# Designing a nanobody against a Pedobacter enzyme

The target was a catechol 2,3-dioxygenase-like lactoylglutathione lyase family enzyme from Pedobacter.

Target sequence: MNTDLKYKVLFVKSEETSVKFFINKLGFKMYQKIEINGKVYPLLQNENKDLMAFMENAGKDEVNVLNTDDCLRDYYLFKQRNIQTLGKPQYDHKGLTIGFNDPSGSRFMLLEERDYTDA

Starting nanobody, numbered sequentially like the target: QVQLVESGGGLVQPGGSLRLSCAASGSSSRIGDAGWYRQAPGKQRELVAHISTGGSTYYADSVKGRFTISRDNAKNTVYLQMNSLKPEDTAVYYCNEAFWDELFRTFVRLNPDGSWGQGTQVTVSS

Predicted starting complex, target first:
Amino acid sequence: MNTDLKYKVLFVKSEETSVKFFINKLGFKMYQKIEINGKVYPLLQNENKDLMAFMENAGKDEVNVLNTDDCLRDYYLFKQRNIQTLGKPQYDHKGLTIGFNDPSGSRFMLLEERDYTDA
Amino acid sequence: QVQLVESGGGLVQPGGSLRLSCAASGSSSRIGDAGWYRQAPGKQRELVAHISTGGSTYYADSVKGRFTISRDNAKNTVYLQMNSLKPEDTAVYYCNEAFWDELFRTFVRLNPDGSWGQGTQVTVSS
């Protein structure tokens, strides 16, 4: 392994707003900090030990895909926590999905991958 | 995160040599990918050499051919051999864990809030 640390970058409209939302509403934990090109970023860790950094991208409005092992459980937790989703869970060719926006207006999609060849 | 301690600096004449050492302070922590940074008076810190756990190396253009970075995994130590030293090499030298990030095409420094230690002073003068 050429690096000791694997993480995903989520491009968001406001780093501070998204980080607070993921910690306070989605239960992510501060794992550590890293420095890239002179700027320091917190790495957040979810319950599955996945690591994520949040970076502002004012010119891009792409959907950030987040993998989950149980999309329906997450949908229920979002309702419990009064987090509005973009409709109900939907099947697509890769699996079960649900969309949401965070308070900054950044767009996310939860994806529970499914292998449809075994159905 | 491993804590790193720099040593081996000193006063040397132009054309001279020094070997810097970067050792872990915790016996259970292994040094990962690591780099040597330097900061001259009034300048920003810059990466001068990097070595991965697999032994791949990088050198800044200003030191290529004069500096050699190496690691001794048995001693859990990273070294910087500095040859043909010039007055421009005068700086405080710091060792820090950092990894190459393909997305940003740069070296990413780990745990920046507490990672700059005392460093080791290298002074090259007549």
């Amino acid at each position: 392994m050429n690096t000791d640390l694997k993480y995903k970058v989520l491009f968001v409209k406001s780093e501070e707003t998204s980080v607070k939302f993921f910690i306070n509403k989605l239960g992510f934990k501060m794992y550590q900090k890293i420095e890239i090109n002179g700027k320091v970023y917190p790495l957040l860790q979810n319950e599955n030990k996945d690591l994520m950094a949040f970076m502002e991208n004012a010119g891009k409005d792409e959907v950030n895909v987040l993998n989950t092992d149980d999309c329906l459980r997450d949908y229920y937790l979002f309702k419990q926590r009064n987090i509005q989703t973009l409709g109900k869970p939907q099947y697509d060719h890769k699996g079960l999905t649900i969309g949401f926006n965070d308070p900054s207006g950044s767009r996310f999609m939860l994806l529970e991958e499914r292998d449809y060849t075994d159905a | 995160q491993v804590q790193l301690v720099e040593s081996g600096g000193g006063l040397v004449q132009p054309g001279g040599s020094l070997r810097l050492s970067c050792a872990a302070s915790g016996s259970s922590s292994r040094i990962g990918d690591a780099g040597w940074y330097r900061q001259a008076p009034g300048k920003q810190r810059e990466l001068v050499a990097h070595i991965s756990t697999g032994g791949s190396t990088y050198y800044a253009d200003s030191v290529k051919g004069r500096f050699t970075i190496s690691r001794d995994n048995a001693k859990n130590t990273v070294y910087l051999q500095m040859n043909s030293l010039k007055p421009e090499d005068t700086a405080v030298y710091y060792c820090n864990e950092a990894f190459w990030d393909e997305l940003f095409r740069t070296f990413v420094r780990l745990n920046p809030d507490g990672s700059w230690g005392q460093g080791t002073q290298v002074t090259v003068s007549s």

Every structure and binding effect here was inferred by computation, not measured.

## 1. Positions 103 and 104

The first step put isoleucine in place of Leu103 and proline in place of Phe104, in the nanobody's CDR3 loop, and predicted binding was greatly reduced. Leu103 had rested against target Val9, and Phe104 against target Ile36 and Met55. The variant could not be placed reliably. Proline may have cost hydrophobic contact or bent the loop, but neither mutation was tested alone.

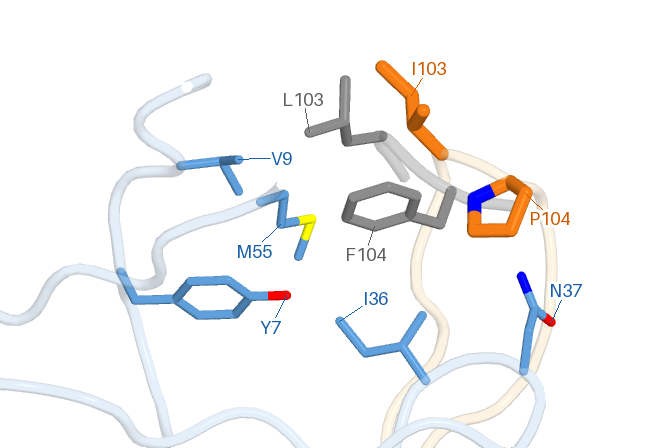
Ile103 and Pro104 overlaid on the parent pose near target Val9, Ile36 and Met55, with old side chains gray, new ones orange and target residues blue. Throughout, dashed lines are the polar contacts of just the one model drawn; some don't hold up in repeat predictions, and the text doesn't count them.

## 2. Positions 33 and 108

With phenylalanine in place of both Asp33 in CDR1 and Val108 in CDR3, the nanobody badly underperformed in silico. Asp33 had only grazed the target's N-terminus, while Val108 had nestled against target Ile34 and Ile36. No dependable pose emerged; perhaps a ring was too bulky beside those isoleucines.

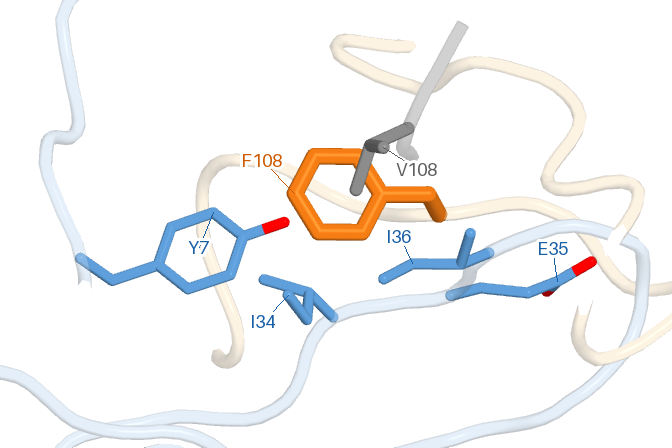
Phe108 overlaid on the parent pose near target Ile34 and Ile36.

## 3. Position 109

Tyrosine in place of CDR3's Arg109 was predicted to diminish binding. Arginine had lain against target Glu35, forming a salt bridge and a hydrogen bond between backbones. The new arrangement was uncertain, but neutral tyrosine could not supply that charge pairing.

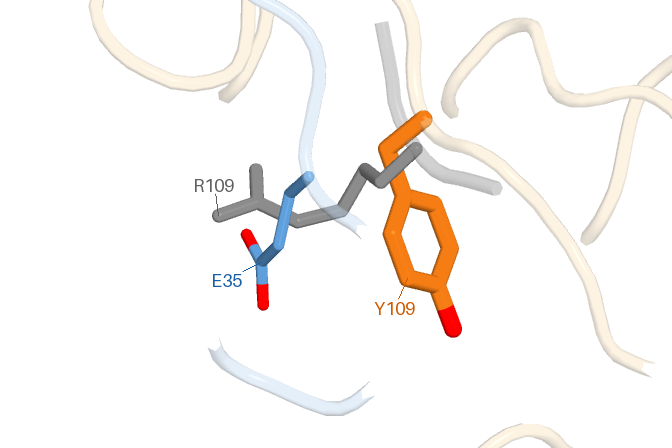
Tyrosine in place of Arg109, beside target Glu35.

## 4. Position 109

Glycine in place of Arg109 also reduced predicted binding, with no trustworthy pose. A large neutral residue and a tiny one had now both fallen short, suggesting that target Glu35 favored arginine's positive charge and reach.

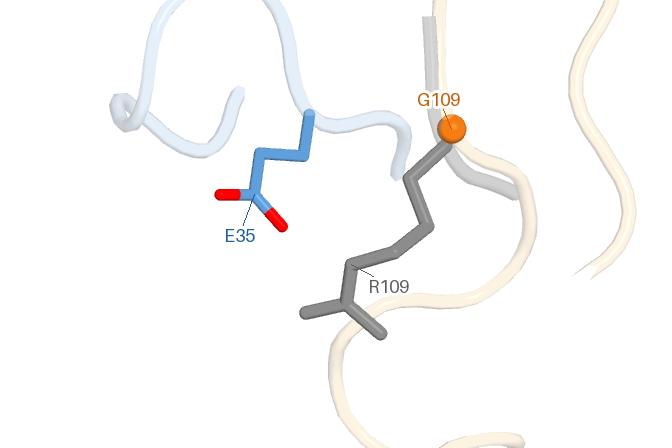
Glycine in place of Arg109, beside target Glu35.

## 5. Position 103

Next came proline in place of Leu103, which underperformed in silico. Proline might have given up leucine's contact with target Val9 or constrained the loop, though the variant's position remained unresolved.

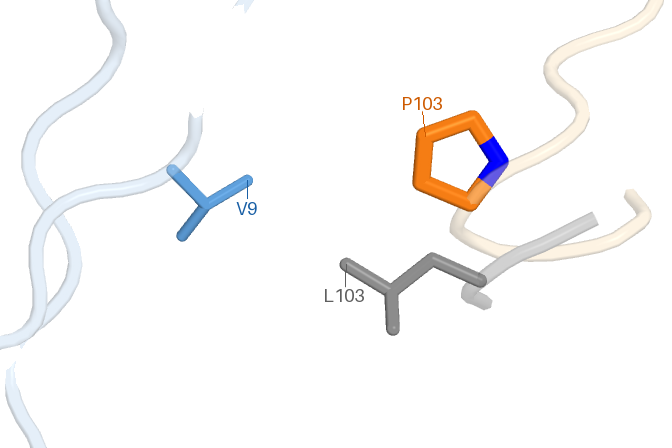
Proline in place of Leu103, near target Val9.

## 6. Positions 100 and 106

Tyrosine in place of Trp100 and leucine in place of Thr106, both in CDR3, reduced predicted binding. Trp100 had made no consistent target contact, whereas Thr106 had hydrogen-bonded to target Asn37. Leucine lacks threonine's hydroxyl, but with paired mutations and no reliable pose, the cause stayed open.

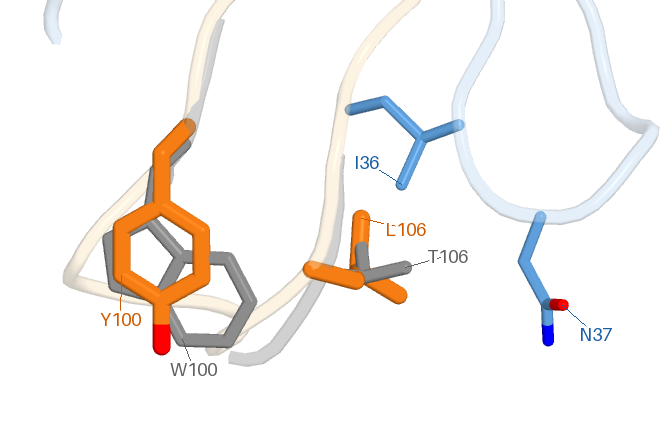
Tyr100 and Leu106, with target Ile36 and Asn37.

## 7. Positions 110 and 111

With valine in place of both Leu110 and Asn111 in CDR3, predicted binding was improved, and this variant replaced the starting design as the parent sequence. Position 110 still only brushed the target. Val111 kept asparagine's backbone hydrogen bond to target Lys33 and settled against target Lys33, Ile34 and Glu35, contacts that the nanobody's Pro112 gave up. Valine favors extended backbones and plausibly suited this target strand, although either mutation could have contributed.

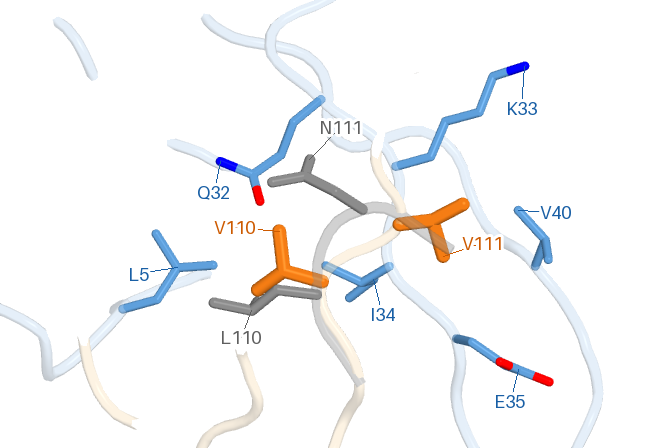
Val110 and Val111 beside target Lys33, Ile34 and Glu35.

## 8. Positions 109 and 110

Histidine in place of both Arg109 and Val110 was predicted to diminish binding sharply. Val110 had merely skimmed target Gln32 and Lys33, while Arg109 had paired with target Glu35. No clear pose resulted, but histidine, shorter and mostly neutral, probably could not sustain arginine's salt bridge.

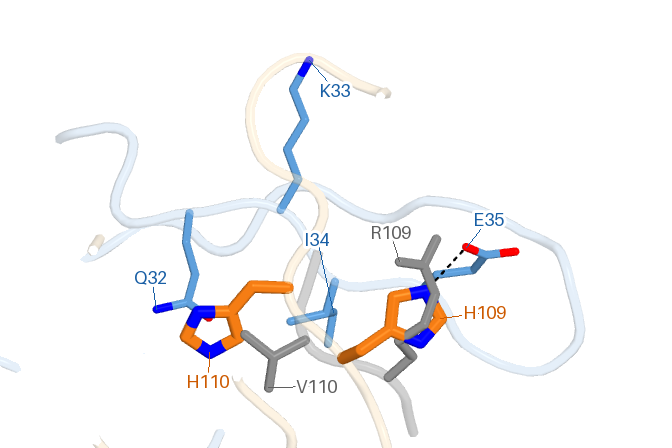
His109 and His110 near target Gln32, Lys33 and Glu35.

## 9. Positions 30 and 106

This step put proline in place of CDR1's Arg30 and glutamate in place of Thr106, and it underperformed heavily in silico. Arg30 had lacked a stable target partner, and Thr106 by now only grazed target Ile36 and Asn37. These sparse contacts did not explain the drop, and the variant's placement was uncertain.

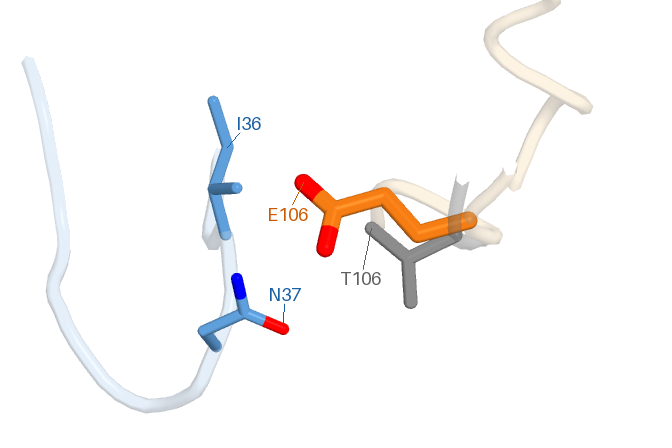
Glu106 overlaid on the parent pose near target Ile36 and Asn37.

## 10. Positions 28 and 110

Threonine in place of CDR1's Ser28, with isoleucine in place of Val110, was predicted to boost binding, and both entered the parent sequence. The contacts offered no explanation: position 28 still had no lasting hold on the target, and position 110 still just brushed target Gln32 and Lys33.

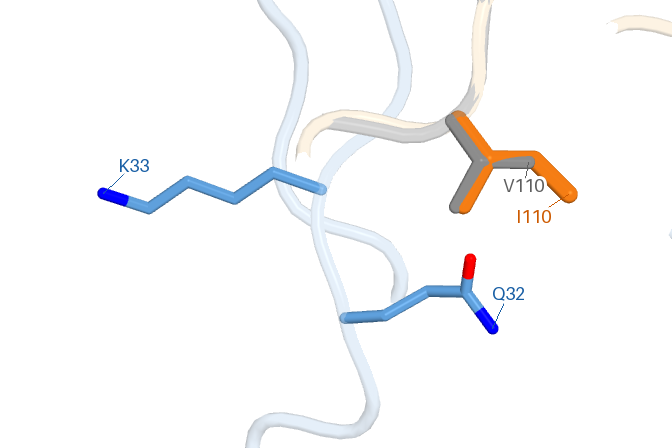
Isoleucine in place of Val110, near target Gln32 and Lys33.

## 11. Positions 111 and 113

Arginine in place of Val111 and glutamate in place of CDR3's Asp113 greatly reduced predicted binding. Val111 had fitted against target Lys33, Ile34, Glu35 and Val40; Asp113 had already lost its initial salt bridge to target Lys33. Arginine may have been too long for valine's niche, though there was no credible pose to check.

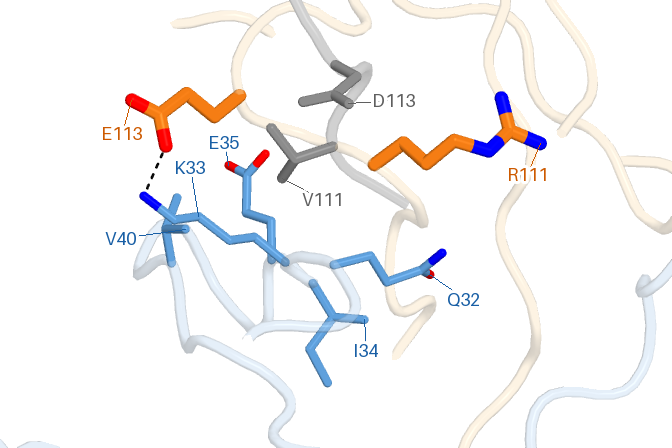
Arg111 and Glu113 near target Lys33, Glu35 and Val40.

## 12. Positions 104 and 109

A variant with tyrosine in place of Phe104 and leucine in place of Arg109 strongly underperformed in silico and found no convincing pose. Phe104 had covered target Val9, Ile36 and Met55, a greasy patch that might resist a hydroxyl. Leucine, meanwhile, had no charge to offer target Glu35. Either change could have mattered.

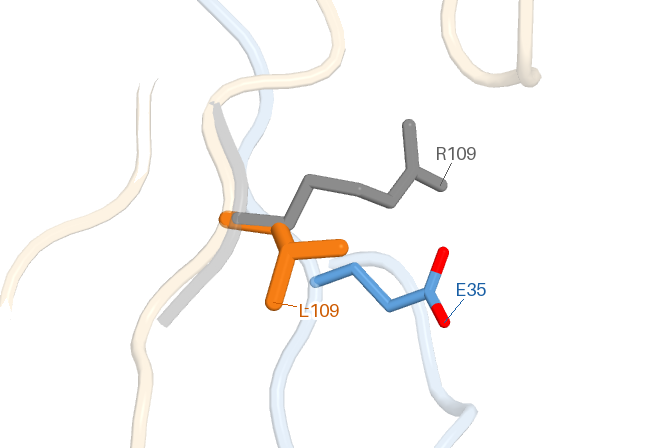
Leucine in place of Arg109, beside target Glu35.

## 13. Positions 103 and 104

With glutamate in place of Leu103 and tyrosine in place of Phe104, predicted binding was reduced. Glu103 lost leucine's contact with target Val9, while Tyr104 kept Val9 but let go of target Ile36 and Met55. A backbone hydrogen bond from the nanobody's Asp33 to target Thr3 also disappeared. The more polar pair seemed a poorer match for the hydrophobic patch.

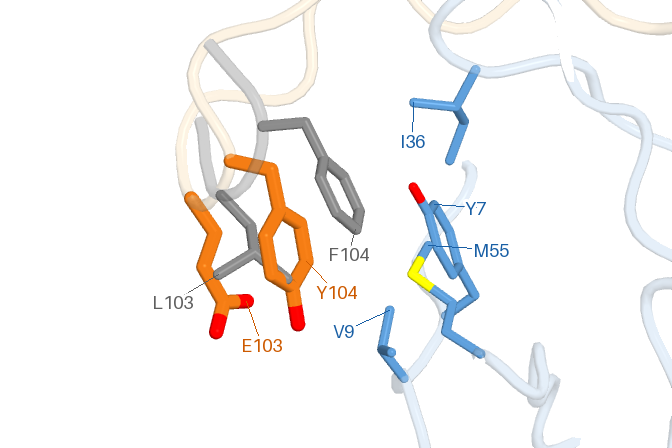
Glu103 and Tyr104 near target Val9, Ile36 and Met55.

## 14. Position 103

Arginine in place of Leu103 outperformed the parent sequence in silico and was carried forward. Where leucine had touched target Val9, arginine lay against target Tyr7 and hydrogen-bonded to its backbone. That gain apparently outweighed losing the bond from the nanobody's Asp33 to target Thr3. Of the side chains tried here, only arginine combined long reach with hydrogen-bond donors.

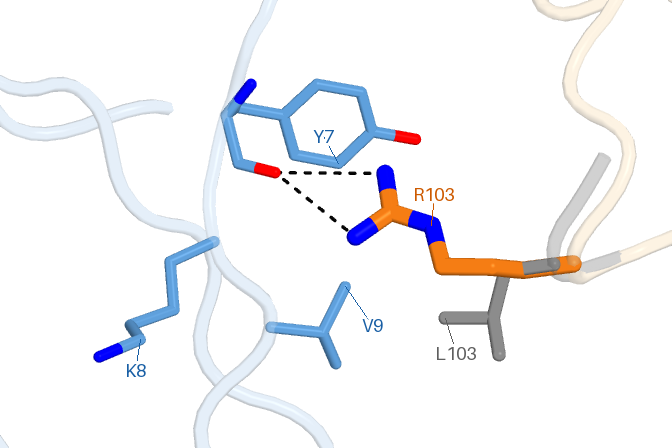
Arginine in place of Leu103, near target Tyr7, Lys8 and Val9.

## 15. Positions 33 and 53

Arginine in place of Asp33, with serine in place of CDR2's Thr53, was predicted to diminish binding severely. Asp33 had sat near the similarly charged target Asp4, so charge alone would have favored the reversal. Arginine's bulk, or trimming Thr53 where it met target Thr3, may have cost more; the pose was too uncertain to tell.

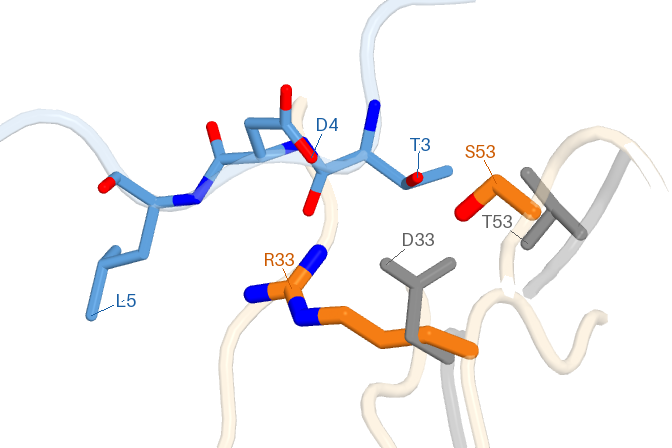
Arg33 and Ser53 overlaid on the parent pose near target Thr3 and Asp4.

## 16. Positions 103 and 111

Leucine in place of Arg103 and glycine in place of Val111 greatly reduced predicted binding, and the nanobody shifted on the target. Leu103 lost arginine's hold on target Tyr7 and scarcely reached target Val9. Gly111 retained the backbone hydrogen bond to target Lys33 but none of valine's packing. Both losses plausibly contributed.

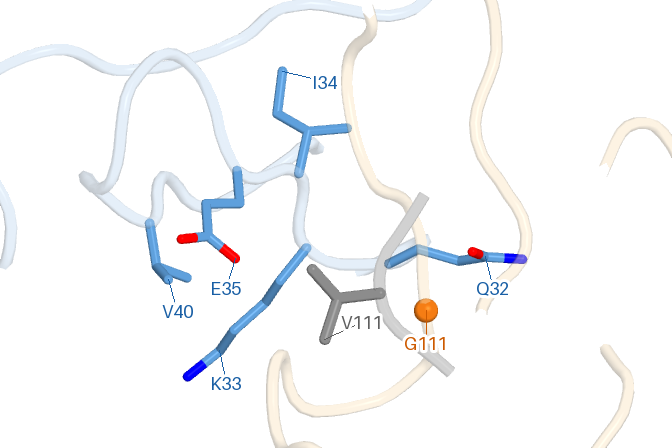
Glycine in place of Val111, near target Lys33, Ile34, Glu35 and Val40.

## What the predictions favored

The best design came from step 14 and far outperformed the start in silico, with a confidently modelled interface. It carried the mutations to Thr28, Arg103, Ile110 and Val111.

Final sequence: QVQLVESGGGLVQPGGSLRLSCAASGSTSRIGDAGWYRQAPGKQRELVAHISTGGSTYYADSVKGRFTISRDNAKNTVYLQMNSLKPEDTAVYYCNEAFWDERFRTFVRIVPDGSWGQGTQVTVSS

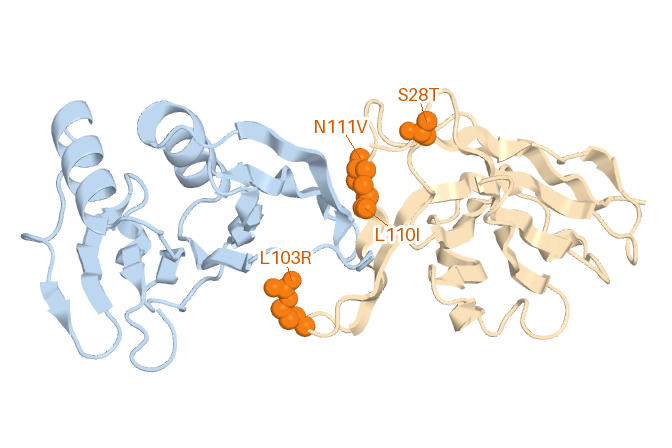
The final complex, with the target pale blue, the nanobody pale orange and its mutated side chains as orange spheres.

CDR3 carried most of the interface. The predictions favored hydrophobic side chains over the target's nonpolar surfaces: Phe99 on target Leu5 and Tyr7, Phe104 on target Val9, Ile36 and Met55, and compact Val108 on target Ile34 and Ile36. They also favored hydrogen-bonding partners for target Tyr7, supplied by Asp101 and the long Arg103. Along the target strand from Lys33 to Glu35, they favored backbone pairing supported by a positive Arg109 and a small, branched Val111.

They argued against removing the charge at nanobody position 109 or placing proline at 103. More tentatively, since these mutations came in pairs, they disfavored proline or tyrosine at 104, an aromatic ring at 108, leucine or glutamate at 106, and arginine or glycine at 111.